Designing a minibinder against a putative pre-16S rRNA nuclease

This site on the putative pre-16S rRNA nuclease from Candidatus Cloacimonadota posed a mixed chemical problem: exposed hydrophobic side chains lay beside a polar strand edge, with charged residues around both.

Target sequence: MTPRGRVLAIDYGEKRVGLALSDPLRIFAKPYLVVPNTGFKPLVARLTGIIESQQVGLVVLGMPYAIEGGDTLKTTETKAFKLKLEKRLDVPVVAWDERYSTADAISELIKLGYGWKERRKLQDAMAATVILKDYLESLRREP

Starting binder: QKLSKDELRAILLGLYRFYVKELGRPANLNEEGIRKLSADELRELIAFVKEEIAEAIAEAAADADDDADQ

Modelled complex:
Amino acid sequence: MTPRGRVLAIDYGEKRVGLALSDPLRIFAKPYLVVPNTGFKPLVARLTGIIESQQVGLVVLGMPYAIEGGDTLKTTETKAFKLKLEKRLDVPVVAWDERYSTADAISELIKLGYGWKERRKLQDAMAATVILKDYLESLRREP
Amino acid sequence: QKLSKDELRAILLGLYRFYVKELGRPANLNEEGIRKLSADELRELIAFVKEEIAEAIAEAAADADDDADQ
């Protein structure tokens, strides 16, 4: 069973949350939004609205594991966020290991010719896009 | 007059390249995944990317109107 619908990728941060969306066939990935993080309740309300309006069937949450393994404060916060999301969302939430990302969000924006002001606005959503791209590519590698 | 899968893939890649290079929008298209799509699925994805292009053009027009403010 594969959940139907678009994939929403989340780059969770203490102050801001970056979002990226796929198409319904899970081939195309793009940045979507950067939203402020003013607490779990307003954040989950915003995410629920996006899931409904954009026909999202799966959430992929980037996990900021330390290179050496184990949990950092950021890892612990993101794991807690995942658990809270799973209780509130009607779609599955999958963790995605960021330690071996194939691209750097800022570098990708520089390649496209974005200036520093635009890069600051977009970098969190582009980080989510890298998570989404890597996740979608992993689906095609599995026999 | 029906388009082949190869013709549909070429159209899709052209639209994607226009979106990224001419409109300057960040995006990724999984080219390996395209090879496994049916002709109907390719048409669906083409329609999706056309809509993304239309939205990007509309956003650019709205930004220009803001510059012309009182």
């Amino acid at each position: 069973m594969t959940p139907r619908g678009r994939v929403l990728a989340i780059d969770y941060g203490e102050k801001r949350v970056g979002l990226a969306l796929s198409d319904p066939l899970r081939i195309f990935a793009k940045p979507y939004l950067v939203v402020p993080n003013t607490g779990f309740k307003p954040l989950v309300a915003r995410l629920t609205g996006i899931i409904e309006s954009q026909q999202v069937g799966l959430v992929v949450l980037g996990m900021p594991y330390a290179i050496e393994g184990g949990d950092t404060l950021k890892t612990t916060e993101t794991k807690a966020f995942k658990l809270k999301l799973e209780k509130r969302l009607d779609v599955p939430v999958v963790a995605w290991d960021e330690r071996y990302s194939t691209a750097d969000a800022i570098s990708e924006l520089i390649k496209l010719g974005y200036g520093w002001k635009e890069r600051r606005k977009l970098q969190d959503a582009m980080a989510a896009t890298v998570i989404l791209k890597d996740y979608l590519e992993s689906l095609r590698r599995e026999p | 007059q029906k388009l082949s899968k190869d013709e549909l893939r070429a159209i899709l890649l052209g639209l994607y390249r226009f979106y990224v290079k001419e409109l300057g929008r960040p995006a990724n298209l999984n080219e390996e995944g395209i090879r496994k799509l049916s002709a109907d699925e390719l048409r669906e994805l083409i329609a999706f990317v056309k809509e993304e292009i239309a939205e990007a053009i509309a956003e650019a027009a709205a930004d220009a109107d803001d510059d012309a403010d009182q």

All structures and binding effects described here were computed, and experiments might show otherwise.

Initially, binder loop residues Asn28 and Asn30 made backbone hydrogen bonds with target Ala29 and Ile27, while the binder's third helix covered target Leu25, Ile27 and Phe28. Each variant was compared with its parent, the best design up to that point. Substitutions always refer to the binder.

1. L13F+N28T+L29I ranked higher and became the parent. In the binder loop, Thr28 kept the backbone bond to target Ala29 and added contact with target Leu109, plausibly through its methyl group. Binder Ile29 retained target Phe28 but lost Ile27, and position 13 made no steady contact before or after. No substitution could be credited alone.

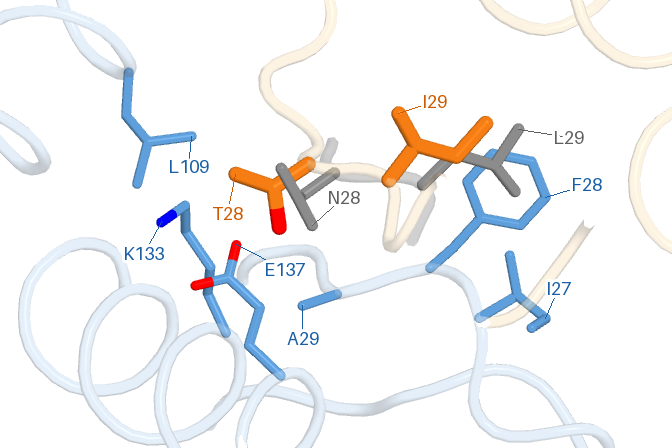
N28T and L29I near target Ile27, Phe28, Ala29 and Leu109, with old side chains gray, new ones orange and target residues blue. The close-ups each come from a single predicted structure, whose polar contacts are dashed; the text counts only contacts that most of the models share.

2. With L12M+Y19D+T28D+N30Q, predicted affinity fell sharply. Binder Asp19 gained a salt bridge to target Lys30, but Asp28 lost target Leu109, and Gln30 lost the hydrogen bond from Asn30 to the backbone of target Leu136. The longer amide may have overshot its partner.

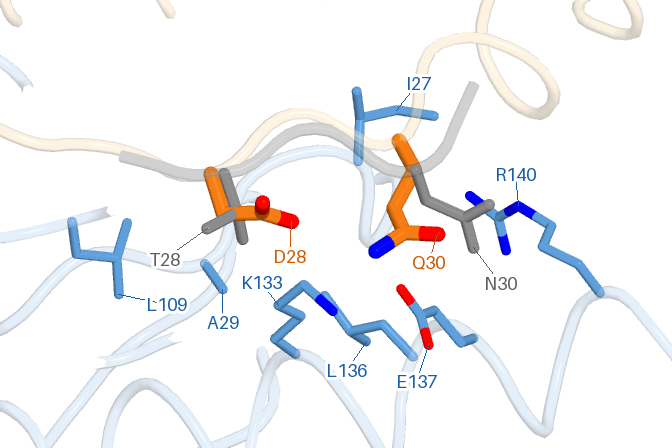
N30Q and T28D beside target Ile27, Ala29, Leu109 and Leu136.

3. A27G+T28D+N30S+K36N ranked far lower, and the binder could not be placed reliably. In the parent, Asn30 and Lys36 had hydrogen-bonded to the target backbone at Leu136 and Arg140. Shorter side chains may have fallen short, while glycine may have loosened the loop.

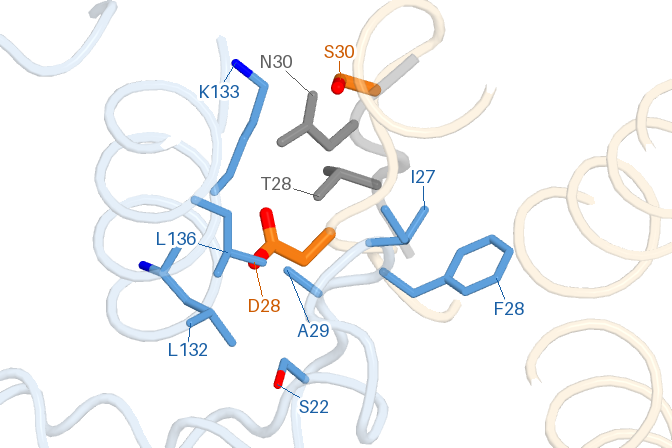
T28D and N30S overlaid on the parent's pose, near target Ile27, Ala29 and Leu136.

4. I29L+E32R brought a predicted gain and was carried forward. The restored binder Leu29 touched target Ile27 again as well as Phe28, suggesting that leucine's shape better suited this hydrophobic patch. Position 32, in the binder's second helix, had no persistent contact with either side chain, though a charge effect remained possible.

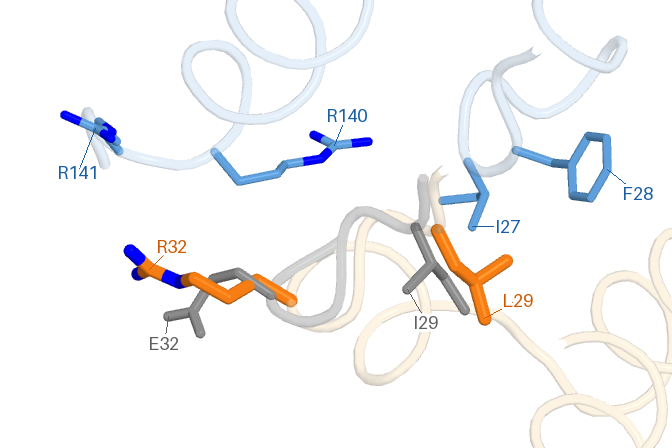
I29L and E32R with target Ile27, Phe28, Arg140 and Arg141.

5. T28V+K36E+E41V+E52Q was expected to be a much weaker binder. No dependable complex emerged. Possible causes included removing the binder's Thr28 hydroxyl and neutralizing its Glu52, which had formed a salt bridge from the third helix to target Lys30.

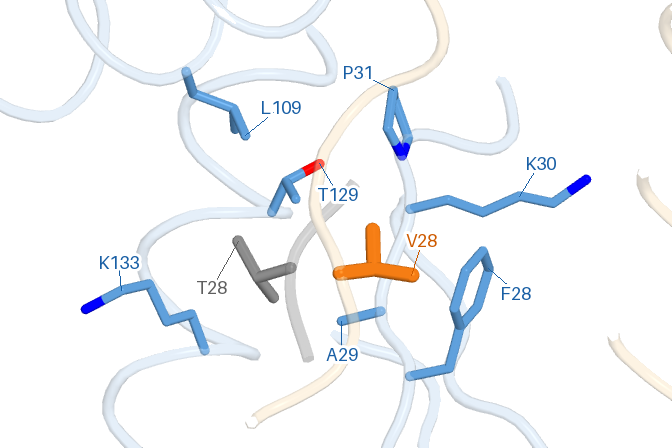
T28V superimposed on the parent's pose, near target Ala29 and Lys133.

6. Y19F+A27E+L37A+E44M produced a large predicted loss and left the binding geometry uncertain. Binder Ala27 had rested against target Phe28, and Leu37 against target Ile27. Adding charge at the former and trimming the latter probably compromised this hydrophobic cover.

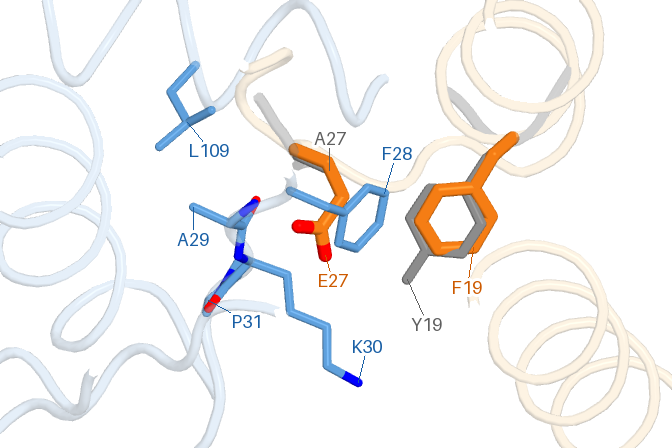
A27E and Y19F on the parent's pose, beside target Phe28 and Lys30.

7. For L29I+N30M+L45F, the modelled interface deteriorated severely, leaving no trustworthy arrangement. Each replaced residue had contacted target Ile27. Methionine lacked the amide of binder Asn30, and phenylalanine may have crowded the third helix against the target.

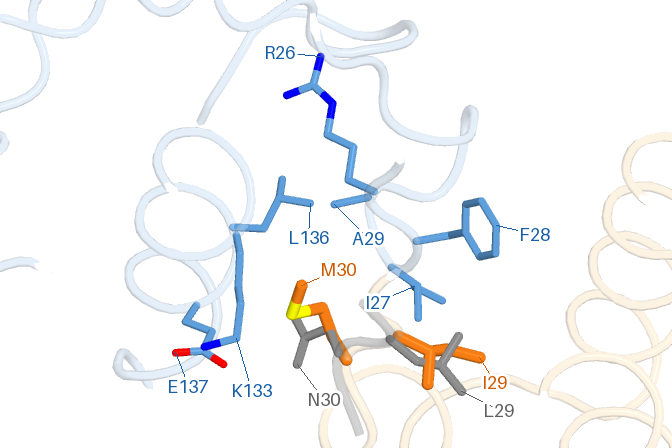
N30M and L29I near target Ile27, Phe28 and Leu136.

8. Y19F+N30V+L37I+D63Q ranked lower. Binder Phe19 and Ile37 preserved contact with target Phe28 and Ile27, respectively, while Gln63 lost target Lys117. Binder Val30 kept the backbone pairing but lost the hydrogen bond to target Leu136, again suggesting a role for the asparagine side chain.

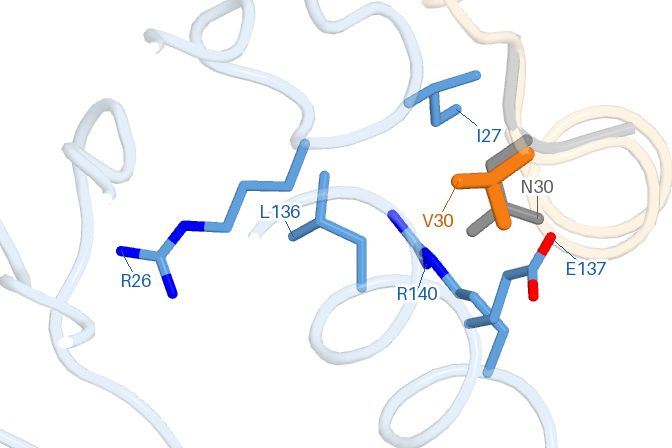
N30V with target Ile27, Leu136 and Glu137.

9. Predicted affinity dropped steeply with A27W+L37W, and the binder's placement was unresolved. These loop positions had met target Phe28 and Ile27. Tryptophan offered more hydrophobic surface, but there may have been no room for it at one or both.

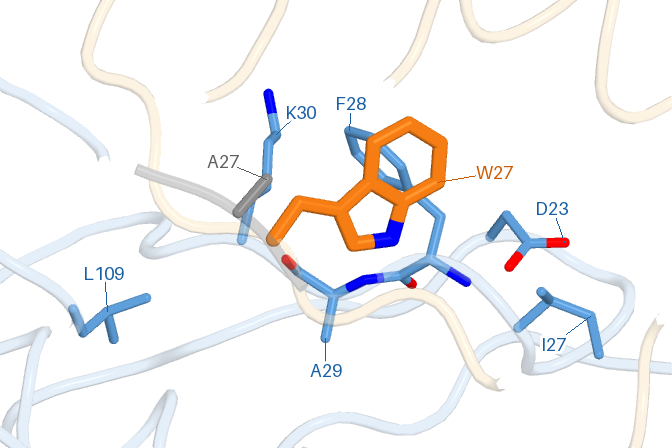
A27W overlaid on the parent's pose, near target Phe28 and Ala29.

10. I34V+K36Q+D63E+D69N improved the modelled interface and became the parent. Binder Arg32 gained contact with target Arg140, which Gln36 only grazed. However, binder Val34 largely withdrew from target Ile27, Glu63 stayed near the like-charged target Glu118, and position 69 remained without a steady partner. The contacts did not clearly explain the gain.

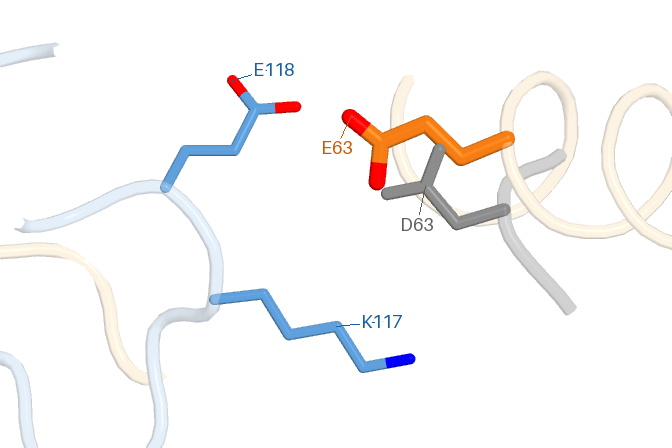
D63E beside target Lys117 and Glu118.

11. V20D+A27I ranked far below the new parent, with no reliable docking. Val20, in the binder's first helix, had touched target Leu112, an unfavorable neighbor for a carboxylate. Branched isoleucine may also have crowded the loop near target Phe28.

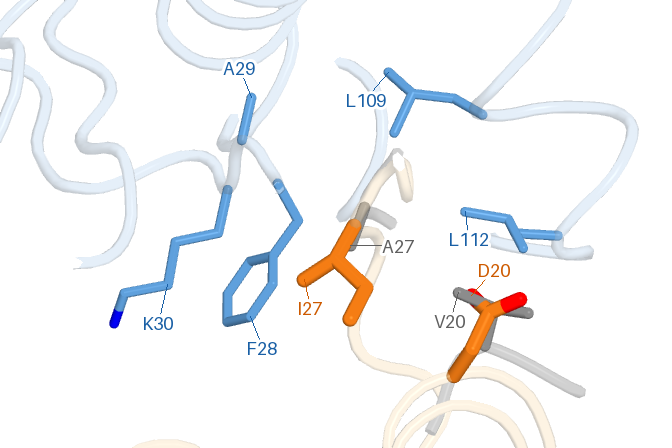
A27I and V20D near target Phe28 and Leu112.

12. L29F+E44R+E52R+E63L gave a large predicted loss and an uncertain complex. Reversing the charge of binder Glu52 presumably turned attraction to target Lys30 into repulsion. Enlarging binder Leu29 could also have disturbed its fit against target Ile27 and Phe28.

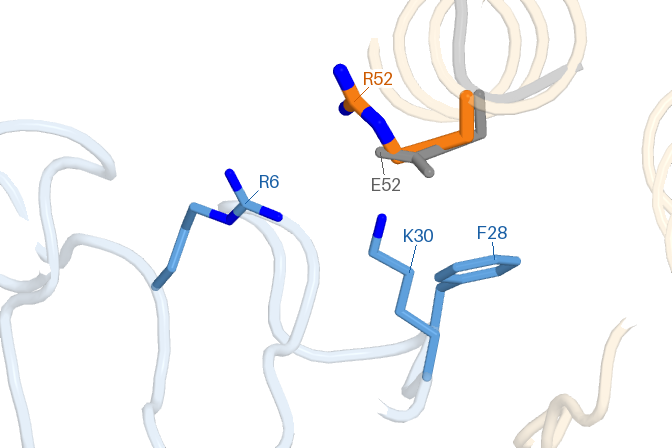
E52R on the parent's pose, with target Arg6, Phe28 and Lys30.

13. Y19M+L45M+F48H was expected to bind much more weakly, and its orientation remained in doubt. Phe48, in the binder's third helix, had spanned target Arg6, Asp23, Pro24 and Phe28. Smaller, more polar histidine may have filled that space poorly, while both methionines added flexibility.

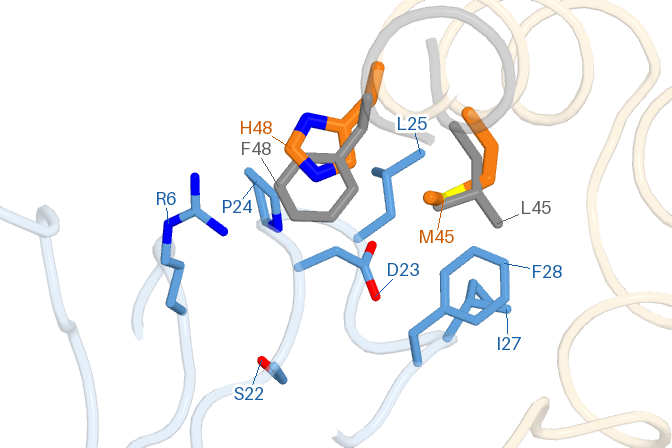
L45M and F48H near target Asp23, Pro24, Ile27 and Phe28.

14. With R25D+E41L+L45I, predicted affinity fell greatly, and no convincing binding mode appeared. Binder Arg25 had lain against target Trp116, a contact that short aspartate would probably struggle to keep. The other substitutions reshaped the helix face covering target Leu25 and Ile27.

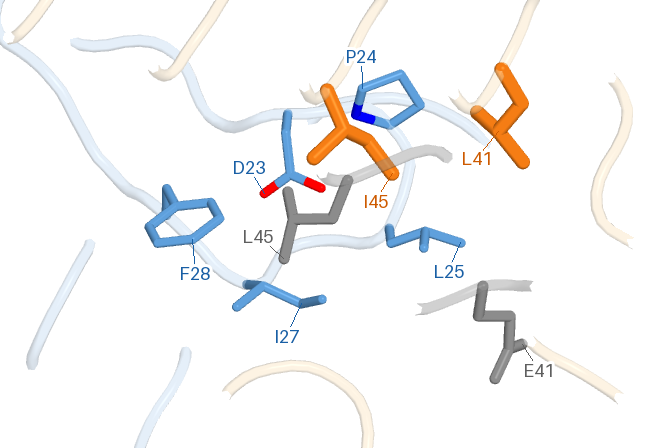
L45I and E41L beside target Asp23, Leu25 and Ile27.

15. Y16R+F48I+E63D ranked much lower. Binder Ile48 retained target Pro24 but lost Arg6, Asp23 and Phe28, consistent with a need for a broad aromatic ring. The binder loop also exchanged contacts with target Trp116 for Tyr114, so the changes extended beyond that helix.

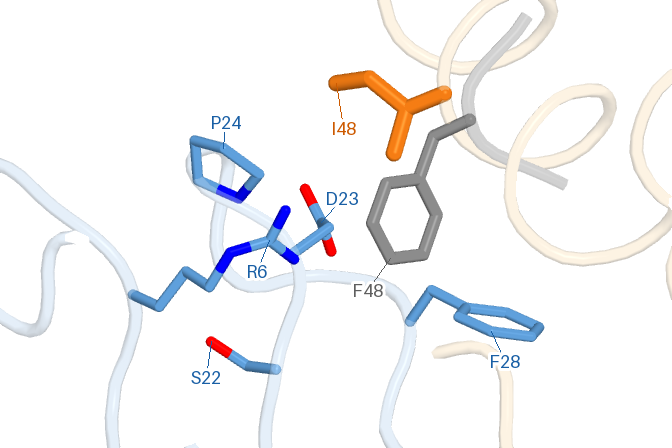
F48I with target Arg6, Asp23, Pro24 and Phe28.

16. The modelled interface deteriorated markedly with Y19I+Q36D+V49L+E52Y. Binder Ile19, Leu49 and Tyr52 all touched target Phe28, but the salt bridge to target Lys30 disappeared. Hydrophobic contact apparently did not compensate for the lost charge pair.

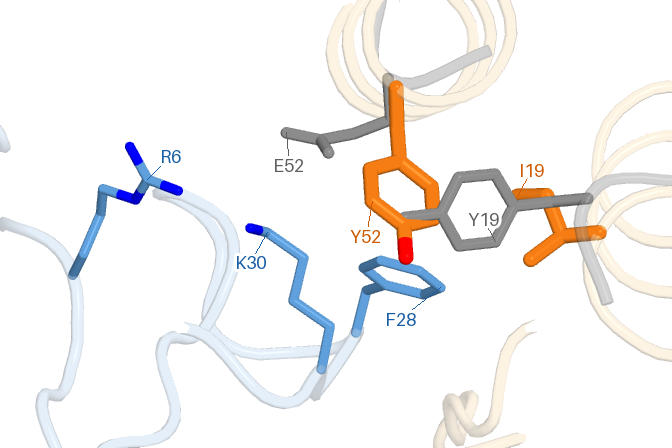
E52Y and Y19I near target Phe28 and Lys30.

17. P26V+A27S+N30E+F48D led to a steep predicted loss, without a credible placement. Binder Pro26 had nestled among target Pro31, Leu109, Gly113, Trp116 and Met126. Losing its rigid ring may have hurt, as may putting carboxylates in place of binder Asn30 and Phe48.

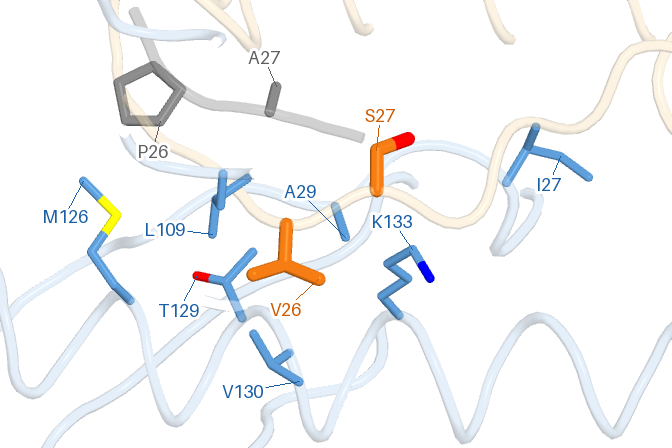
P26V and A27S overlaid on the parent's pose, near target Ala29, Leu109 and Met126.

18. V20I+L29M+Q36V+E63D ranked far lower and could not be positioned with confidence. Binder Val20 had contacted target Leu112, and Leu29 target Ile27 and Phe28. Both replacements stayed hydrophobic, so the earlier contacts offered no clear explanation for so large a loss.

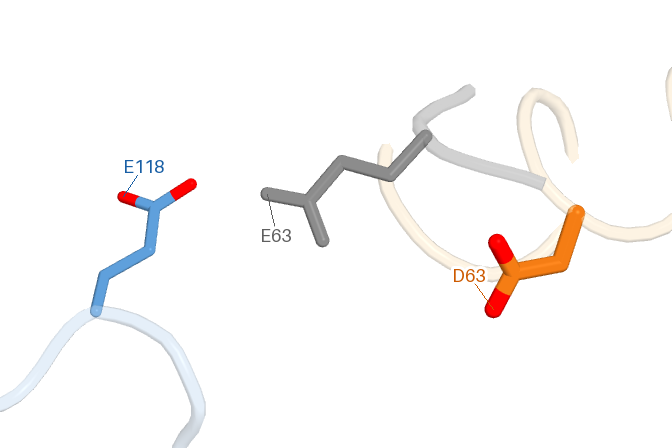
E63D on the parent's pose, beside target Glu118.

The best design was variant 10, which ranked far above the start and had a confidently predicted interface. It carried L13F+N28T+E32R+I34V+K36Q+D63E+D69N, with Leu29 restored.

Final binder: QKLSKDELRAILFGLYRFYVKELGRPATLNERGVRQLSADELRELIAFVKEEIAEAIAEAAAEADDDANQ

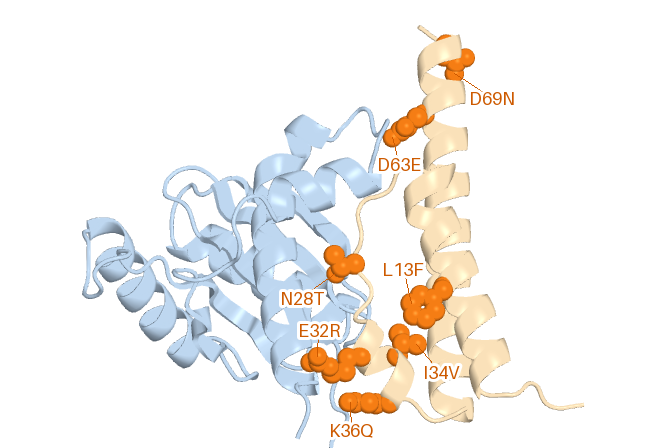
The whole final complex, with the target pale blue, the binder pale orange and side chains that differ from the start as orange spheres.

The predictions favored a binder loop that paired its backbone with target Ile27 and Ala29. Along that loop, they preferred rigid Pro26, small Ala27, Thr28 beside target Leu109, Leu29 across target Ile27 and Phe28, and the short amide of Asn30 near the backbone of target Leu136. Elsewhere on the binder, they favored aliphatic Leu37 and Leu45 against target Ile27, Val20 against target Leu112, aromatic Tyr19 and Phe48 around target Phe28, and acidic Glu52 opposite target Lys30. Because substitutions came in groups, these preferences remained inferences. The predictions argued against bulk at binder position 27, new carboxylates along the loop or at hydrophobic contacts, and giving up the binder's Asn30 amide, Phe48 ring or Glu52 charge.